Q: What are we starting from?

A: The target is a bacterial antibiotic biosynthesis monooxygenase: MQQRGNKMSAATVVVSFQAKPDQVESLLKFLSGVQSRVIEAGCLSISLLQDQDDPTRIFEIEVWKTADGHQKFVQSATTSGAFKPFETLLAGPIKANYLKTVKHSEA

The binder is a nanobody, numbered sequentially along its chain: QVQLQESGGGLVQAGGSLRLSCAASGNVSSIDMMGWYRQAPGKEREFVAGIVFEVAIYADSVKGRFTISRDNAKNTVYLQMNSLKPEDTAVYYCAAAPKLFTFQYWGQGTQVTVSS

Predicted complex (target, then binder):
Amino acid sequence: MQQRGNKMSAATVVVSFQAKPDQVESLLKFLSGVQSRVIEAGCLSISLLQDQDDPTRIFEIEVWKTADGHQKFVQSATTSGAFKPFETLLAGPIKANYLKTVKHSEA
Amino acid sequence: QVQLQESGGGLVQAGGSLRLSCAASGNVSSIDMMGWYRQAPGKEREFVAGIVFEVAIYADSVKGRFTISRDNAKNTVYLQMNSLKPEDTAVYYCAAAPKLFTFQYWGQGTQVTVSS
Repeated sequence: MQQRGNKMSAATVVVSFQAKPDQVESLLKFLSGVQSRVIEAGCLSISLLQDQDDPTRIFEIEVWKTADGHQKFVQSATTSGAFKPFETLLAGPIKANYLKTVKHSEA
Repeated sequence: QVQLQESGGGLVQAGGSLRLSCAASGNVSSIDMMGWYRQAPGKEREFVAGIVFEVAIYADSVKGRFTISRDNAKNTVYLQMNSLKPEDTAVYYCAAAPKLFTFQYWGQGTQVTVSS
């Protein structure tokens, strides 16, 4: 019935990055600068986060109009020549988890 | 549309230096990335150095020897290449991406030859 989210429904994506130890600041600046391009591509909100204990662990919490929009953006980005500069900042693969909300509560 | 013009290539002995320039013209009001790639005969084109937004990024093979800089007033990017090695011999291409991850413009390339 379901695959990786409904193509026409909103999707939450958690993306994780492993920075090279000497490239943490560069990665944070790069990801900060790219946020406007991610929004233009169909992202509704994006938060850039860093692990409090391990500064090389960087995360984004992204909400997209559709899961398909995110997948198309990733495919376009990874096949572009501009992706190579980004890869030089990383010590490991980029991982993405496509998530649905099960329950939401507020204080 | 963006047009790119490289200059500064040539022949140099190992240990020497060269400075490449790439001037962008056309619709240059906003360019997310400018940088340099290179291609040696029989090899794939590889990234050398780039300025993406405000971040200078280098390939591991050139880090510490090459420095990239940008003159925003002239829309020109420079690559200072020091301590050159024969392995640096290649055609160097300027690249620009007005919007990151959508499309890139390429220069015609400039030959750098490092003799031993």

All structures and binding outcomes here are computed, and none has been measured.

Q: How does it sit?

A: Its CDR2 and CDR3 loops cover a largely helical, hydrophobic patch around target F30, V34, F73 and P85. Binder D32, in CDR1, forms a salt bridge with target R37, and framework residues reach target K20 and G81.

Q: Binder V52 in CDR2 touches target F30, while F101 in CDR3 touches target F30, V34, F73, A77 and A82. Should V52→F with F101→D improve binding?

A: No, expect a steep decline. F52 adds target P85, but D101 leaves the hydrophobic cluster and hydrogen-bonds to target S76 and S80. Carboxylate probably suits that greasy pocket poorly, though either replacement could contribute.

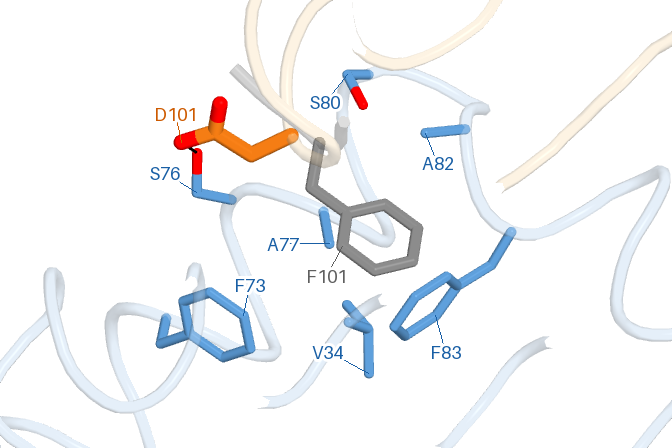
F101→D near target V34, F73 and S76, with the old side chain gray, the new orange and target residues blue. Only one of the repeated predictions is pictured each time, with dashes for its possible hydrogen bonds; only those that persist from model to model count as bonds in the text.

Q: Binder D32 pairs with target R37, and Y58 grazes target T88. Do D32→Y and Y58→H change the hold?

A: Yes, the predicted hold is far weaker. Y32 rests against R37, H58 still grazes T88, and binder K99 loses its salt bridge to target E40. Tyrosine's bulk may disturb this charged edge.

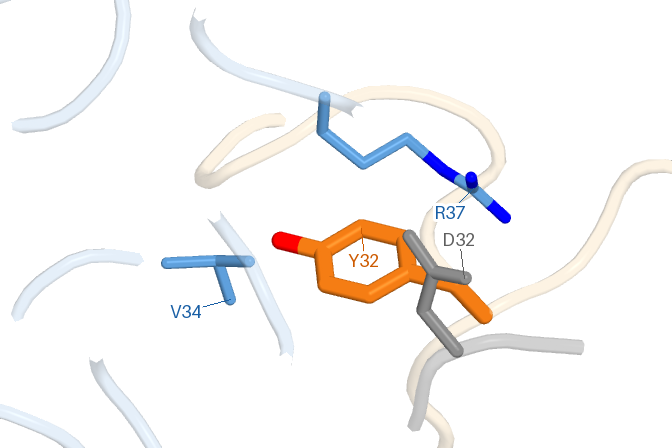
D32→Y beside target V34 and R37.

Q: True or false: D32→P and F101→Y, at the R37 salt bridge and the hydrophobic pocket, weaken binding.

A: True, predicted binding is far poorer. No reliable arrangement of the complex emerges, so contacts cannot explain why.

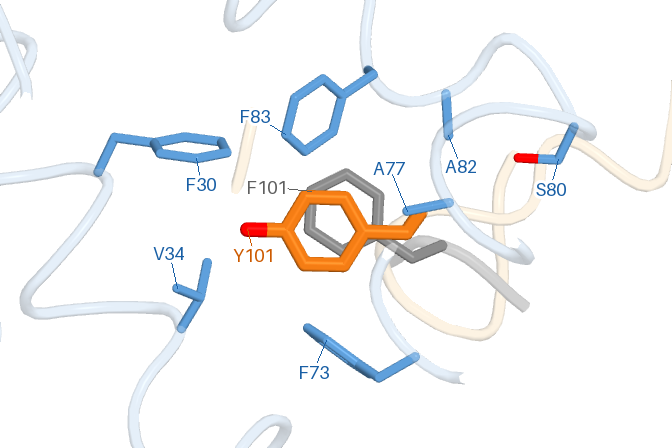
F101→Y near target F30, V34 and F73.

Q: Binder L100 touches target F30 and A82. Does L100→M, with D32→E at the salt bridge, strengthen binding?

A: No, predicted binding stays about the same. E32 keeps the bridge and M100 adds target V34, while binder K99 loses target E40. Both replacements preserve the original chemistry, which may explain the tolerance.

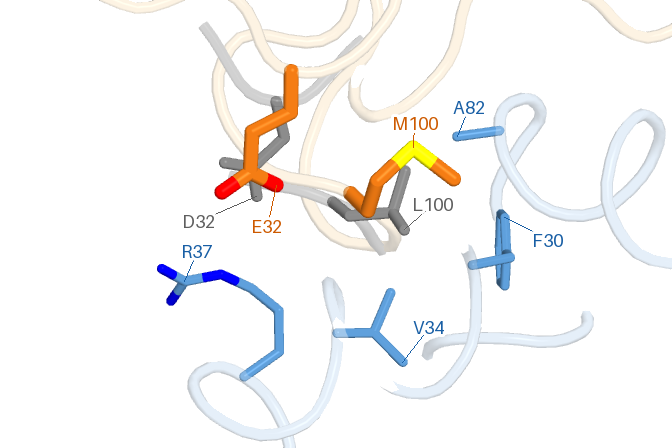
L100→M and D32→E near target F30, V34 and R37.

Q: In CDR2, binder F53 touches target G33 and V34, and I57 touches target F30, P85 and L89. Claim: F53→S with I57→F beats the current lead. Agree?

A: Disagree, it is predicted to bind far worse. F57 adds target F86, but S53 retains only G33. Serine probably leaves V34 poorly covered, although the larger ring at 57 could also matter.

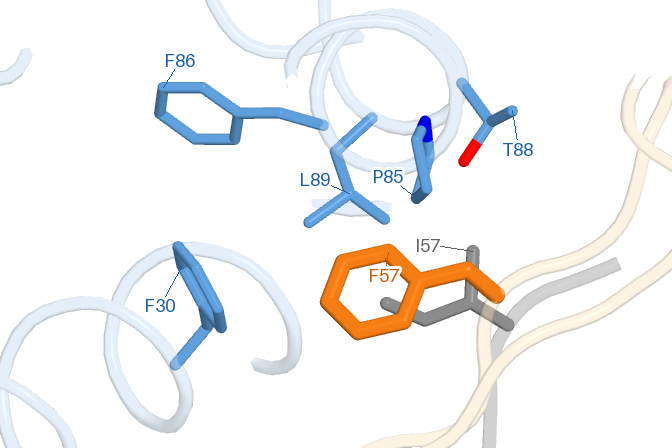
I57→F near target F30, P85, F86 and L89.

Q: Binder L100 rests on target F30 and A82, and Q104 hydrogen-bonds to the target backbone at G81 and A82. Should L100→Y with Q104→E help?

A: No, expect a large decline. Y100 shifts to target R37, A41 and F73, and E104 makes no lasting contact. Tyrosine's hydroxyl may favor a more polar spot, drawing it off F30.

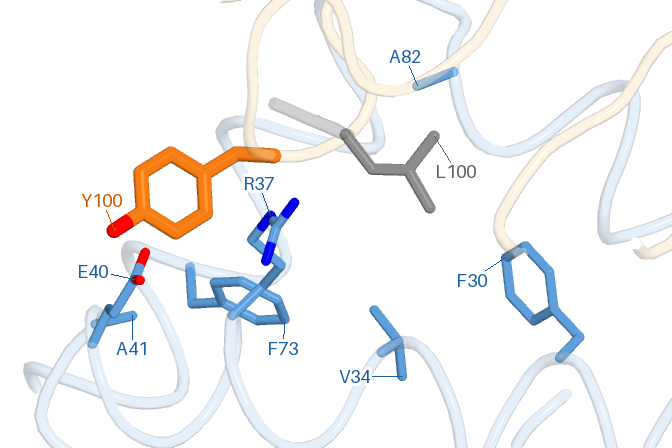
L100→Y near target F30, R37, A41 and F73.

Q: Binder S30 has no stable contact. Does S30→D, with L100→F over target F30 and A82, alter the hold?

A: Not really, the prediction is similar. D30 stays unengaged. F100 keeps both contacts and adds target V34, while binder F101 gives up F30 and A82. A nonpolar ring apparently fits, but merely redistributes the packing.

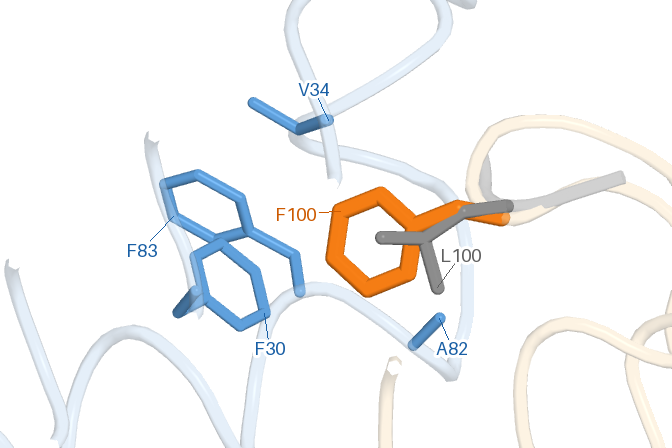
L100→F near target F30, V34 and A82.

Q: Binder F53 covers target G33 and V34, while T102 in CDR3 has no steady partner. True or false: F53→L with T102→D binds less well.

A: False, it is predicted to bind better, and both replacements enter the current lead. L53 keeps those contacts and adds target R37, while D102 skims target S80 and G81. Leucine may fit the helix more comfortably, but the credit cannot be divided.

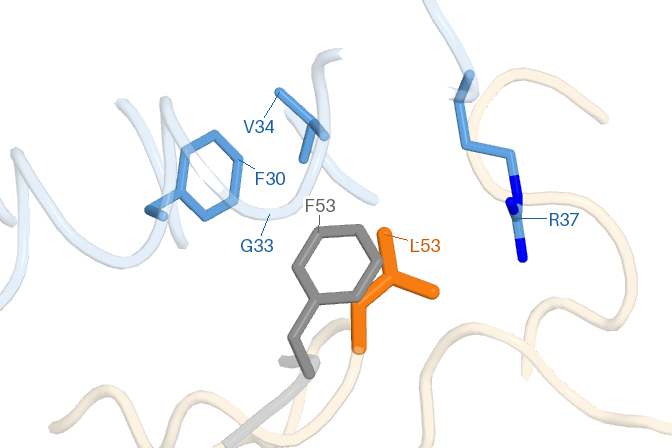
F53→L near target G33, V34 and R37.

Q: Binder I57 touches target F30, P85 and L89, while F103 makes no consistent contact. Do I57→M and F103→P strengthen binding?

A: Yes, predicted binding strengthens, and both are carried forward. M57 has the same partners and P103 has none, but binder L53 gains target F30, and binder Y37 and E54 gain hydrogen bonds with target G81 and K29. Flexible methionine may settle better, or proline may steady CDR3.

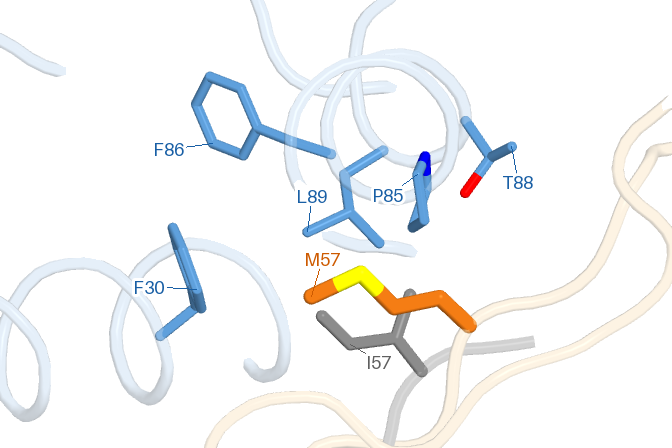
I57→M near target F30, P85 and L89.

Q: Binder L53 now touches target F30 and V34, and L100 touches target F30 and A82. Claim: L53→F with L100→M is better. Agree?

A: Disagree, predicted binding is worse. M100 adds V34, but F53 trades F30 for target G33, and both recently gained hydrogen bonds disappear. Since L100→M was tolerated earlier, phenylalanine is the likelier cause.

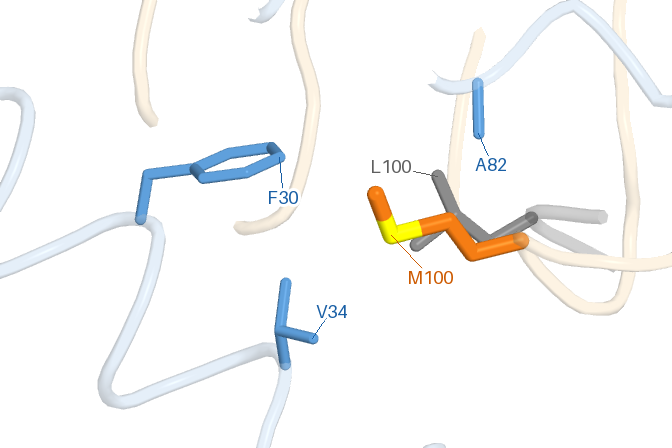
L100→M near target F30, V34 and A82.

Q: Binder V55 spans target S26, K29 and F30, and M57 touches target F30, P85 and L89. Should V55→L with M57→L improve things?

A: No, expect a decline. L57 keeps its partners, but L55 retains only F30. Compact valine may fit this stretch of helix better.

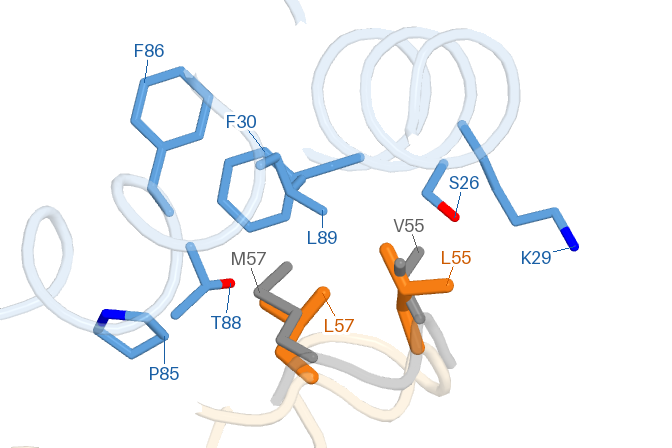
M57→L and V55→L near target S26, K29, F30 and P85.

Q: Binder L53 and V55 both lie against target F30. Do L53→D and V55→E change the hold?

A: Yes, it is predicted to loosen greatly. D53 forms a salt bridge with target R37, and E55 with target K29, but both leave F30. Exposed charge pairs probably cannot repay the lost hydrophobic packing.

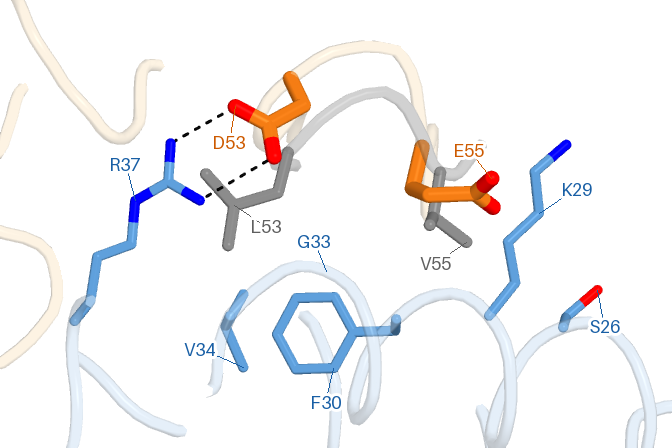
V55→E and L53→D near target K29, F30 and R37.

Q: Binder E54 has a backbone hydrogen bond with target K29, and Q104 touches target G81. True or false: E54→S with Q104→E binds less well.

A: False, it is expected to bind about as well. Both contacts survive, probably because neither needs a particular side chain. That also casts suspicion on L100→Y in the earlier candidate containing Q104→E.

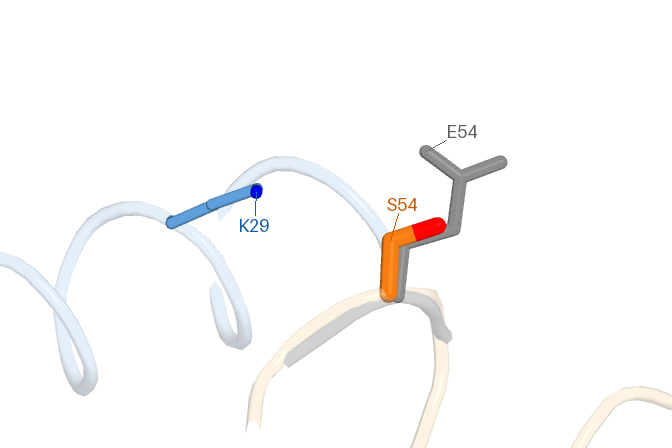
E54→S beside target K29.

Q: Binder V55 touches target S26, K29 and F30, and F101 now touches target V34, F73 and A77. Do V55→I and F101→L strengthen binding?

A: No, predicted binding weakens. I55 loses S26, and L101 exchanges V34 for target F83. Both remain hydrophobic, so shape probably matters too.

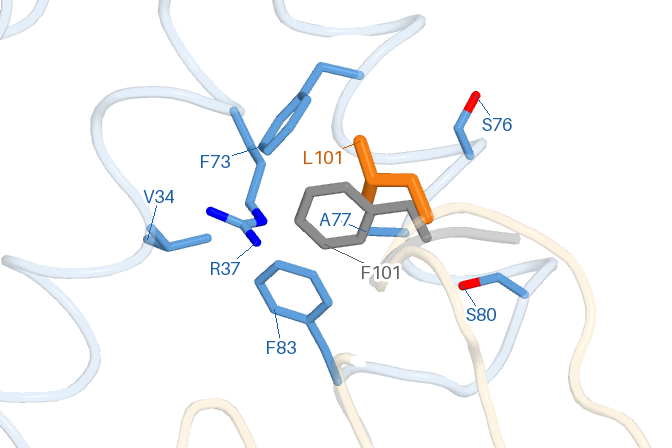
F101→L near target V34, F73, A77 and F83.

Q: Claim: M57→I, over target F30, P85 and L89, with F101→N in the pocket, beats the current lead. Agree?

A: Disagree, it is predicted to bind far worse. I57 keeps the same partners, whereas N101 touches only target S76. Small, polar asparagine likely leaves the pocket unfilled.

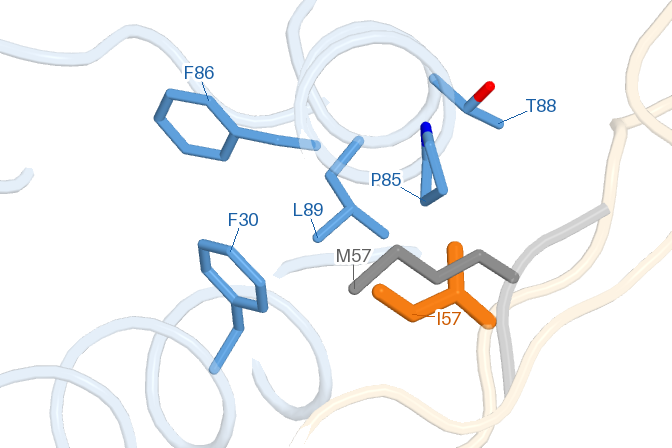
M57→I near target F30, P85 and L89.

Q: Binder D32 still pairs with target R37, and F101 occupies the pocket. Should D32→S with F101→V help?

A: No, expect a sharp decline. S32 only brushes R37, and V101 touches just target S76. Valine seems too short to reach target V34 and F73.

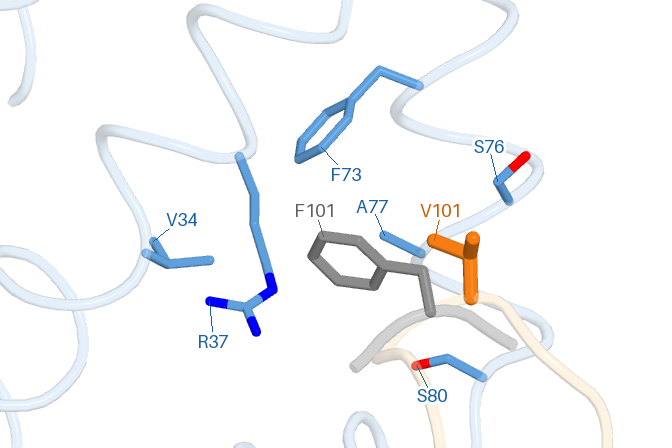
F101→V near target V34, F73 and S76.

Q: Binder A59 grazes target T88. Does A59→T, with D32→S at the salt bridge, alter the hold?

A: Not really, the predicted hold is similar. T59 still grazes T88, and S32 gives up the bridge. That bridge therefore looks dispensable, pointing to F101→V as the previous candidate's problem.

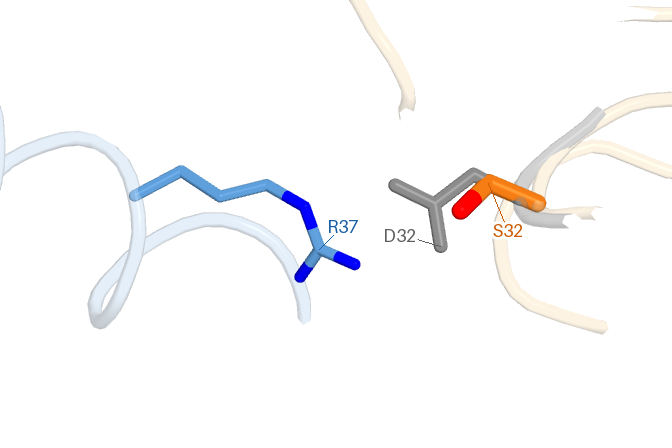
D32→S beside target R37.

Q: Binder D102 has no lasting contact in the current lead, and Q104 touches target G81. True or false: D102→G with Q104→Y weakens binding.

A: False, predicted binding is about equal. G102 stays unengaged. Y104 adds a hydrogen bond to the backbone of target A82, while binder M33 loses G81 and A82, possibly cancelling the gain.

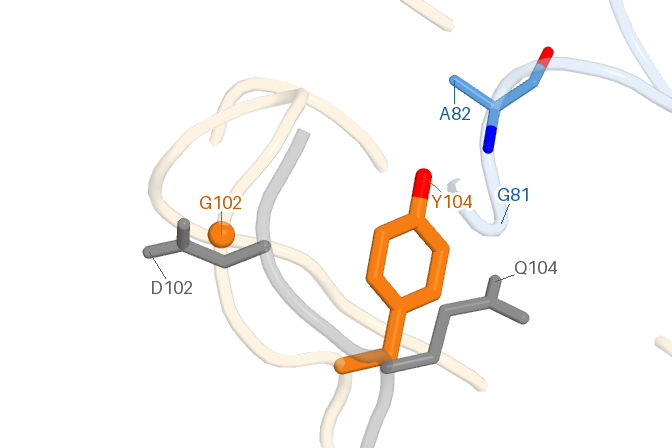
Q104→Y and D102→G near target G81 and A82.

Q: Which design comes out best?

A: The one carrying F53→L, I57→M, T102→D and F103→P, predicted to bind far better than the start, with a confidently modelled interface: QVQLQESGGGLVQAGGSLRLSCAASGNVSSIDMMGWYRQAPGKEREFVAGIVLEVAMYADSVKGRFTISRDNAKNTVYLQMNSLKPEDTAVYYCAAAPKLFDPQYWGQGTQVTVSS

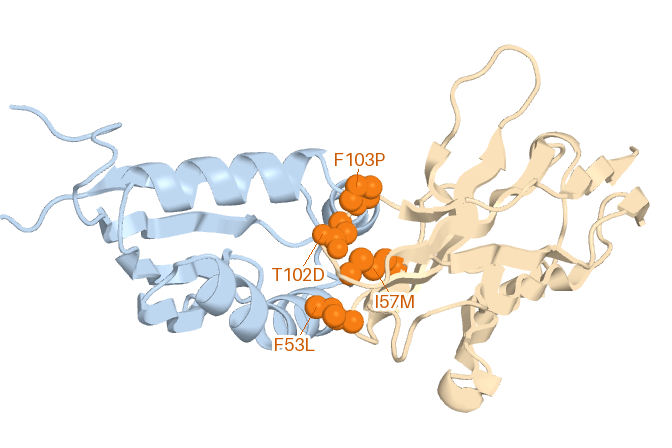
The final complex, with the target pale blue, the binder pale orange and the changed side chains as orange spheres.

Q: What does this target want from a binder?

A: The predictions favor well-fitted hydrophobic side chains. Binder 101 does best as phenylalanine against target V34, F73 and A77, since every candidate replacing it declines. Around target F30, they favor binder L53, V55 and M57, plus a nonpolar residue at 100, where leucine, methionine and phenylalanine all appear workable. P103 belongs to an improved design, though its own contribution is unresolved. Binder positions 54, 102 and 104 look permissive, and 32 accepts glutamate or serine, although candidates with tyrosine or proline there fare badly. The predictions argue against shrinking 101, putting polar groups at 100 or 101, and trading CDR2's hydrophobic packing for salt bridges.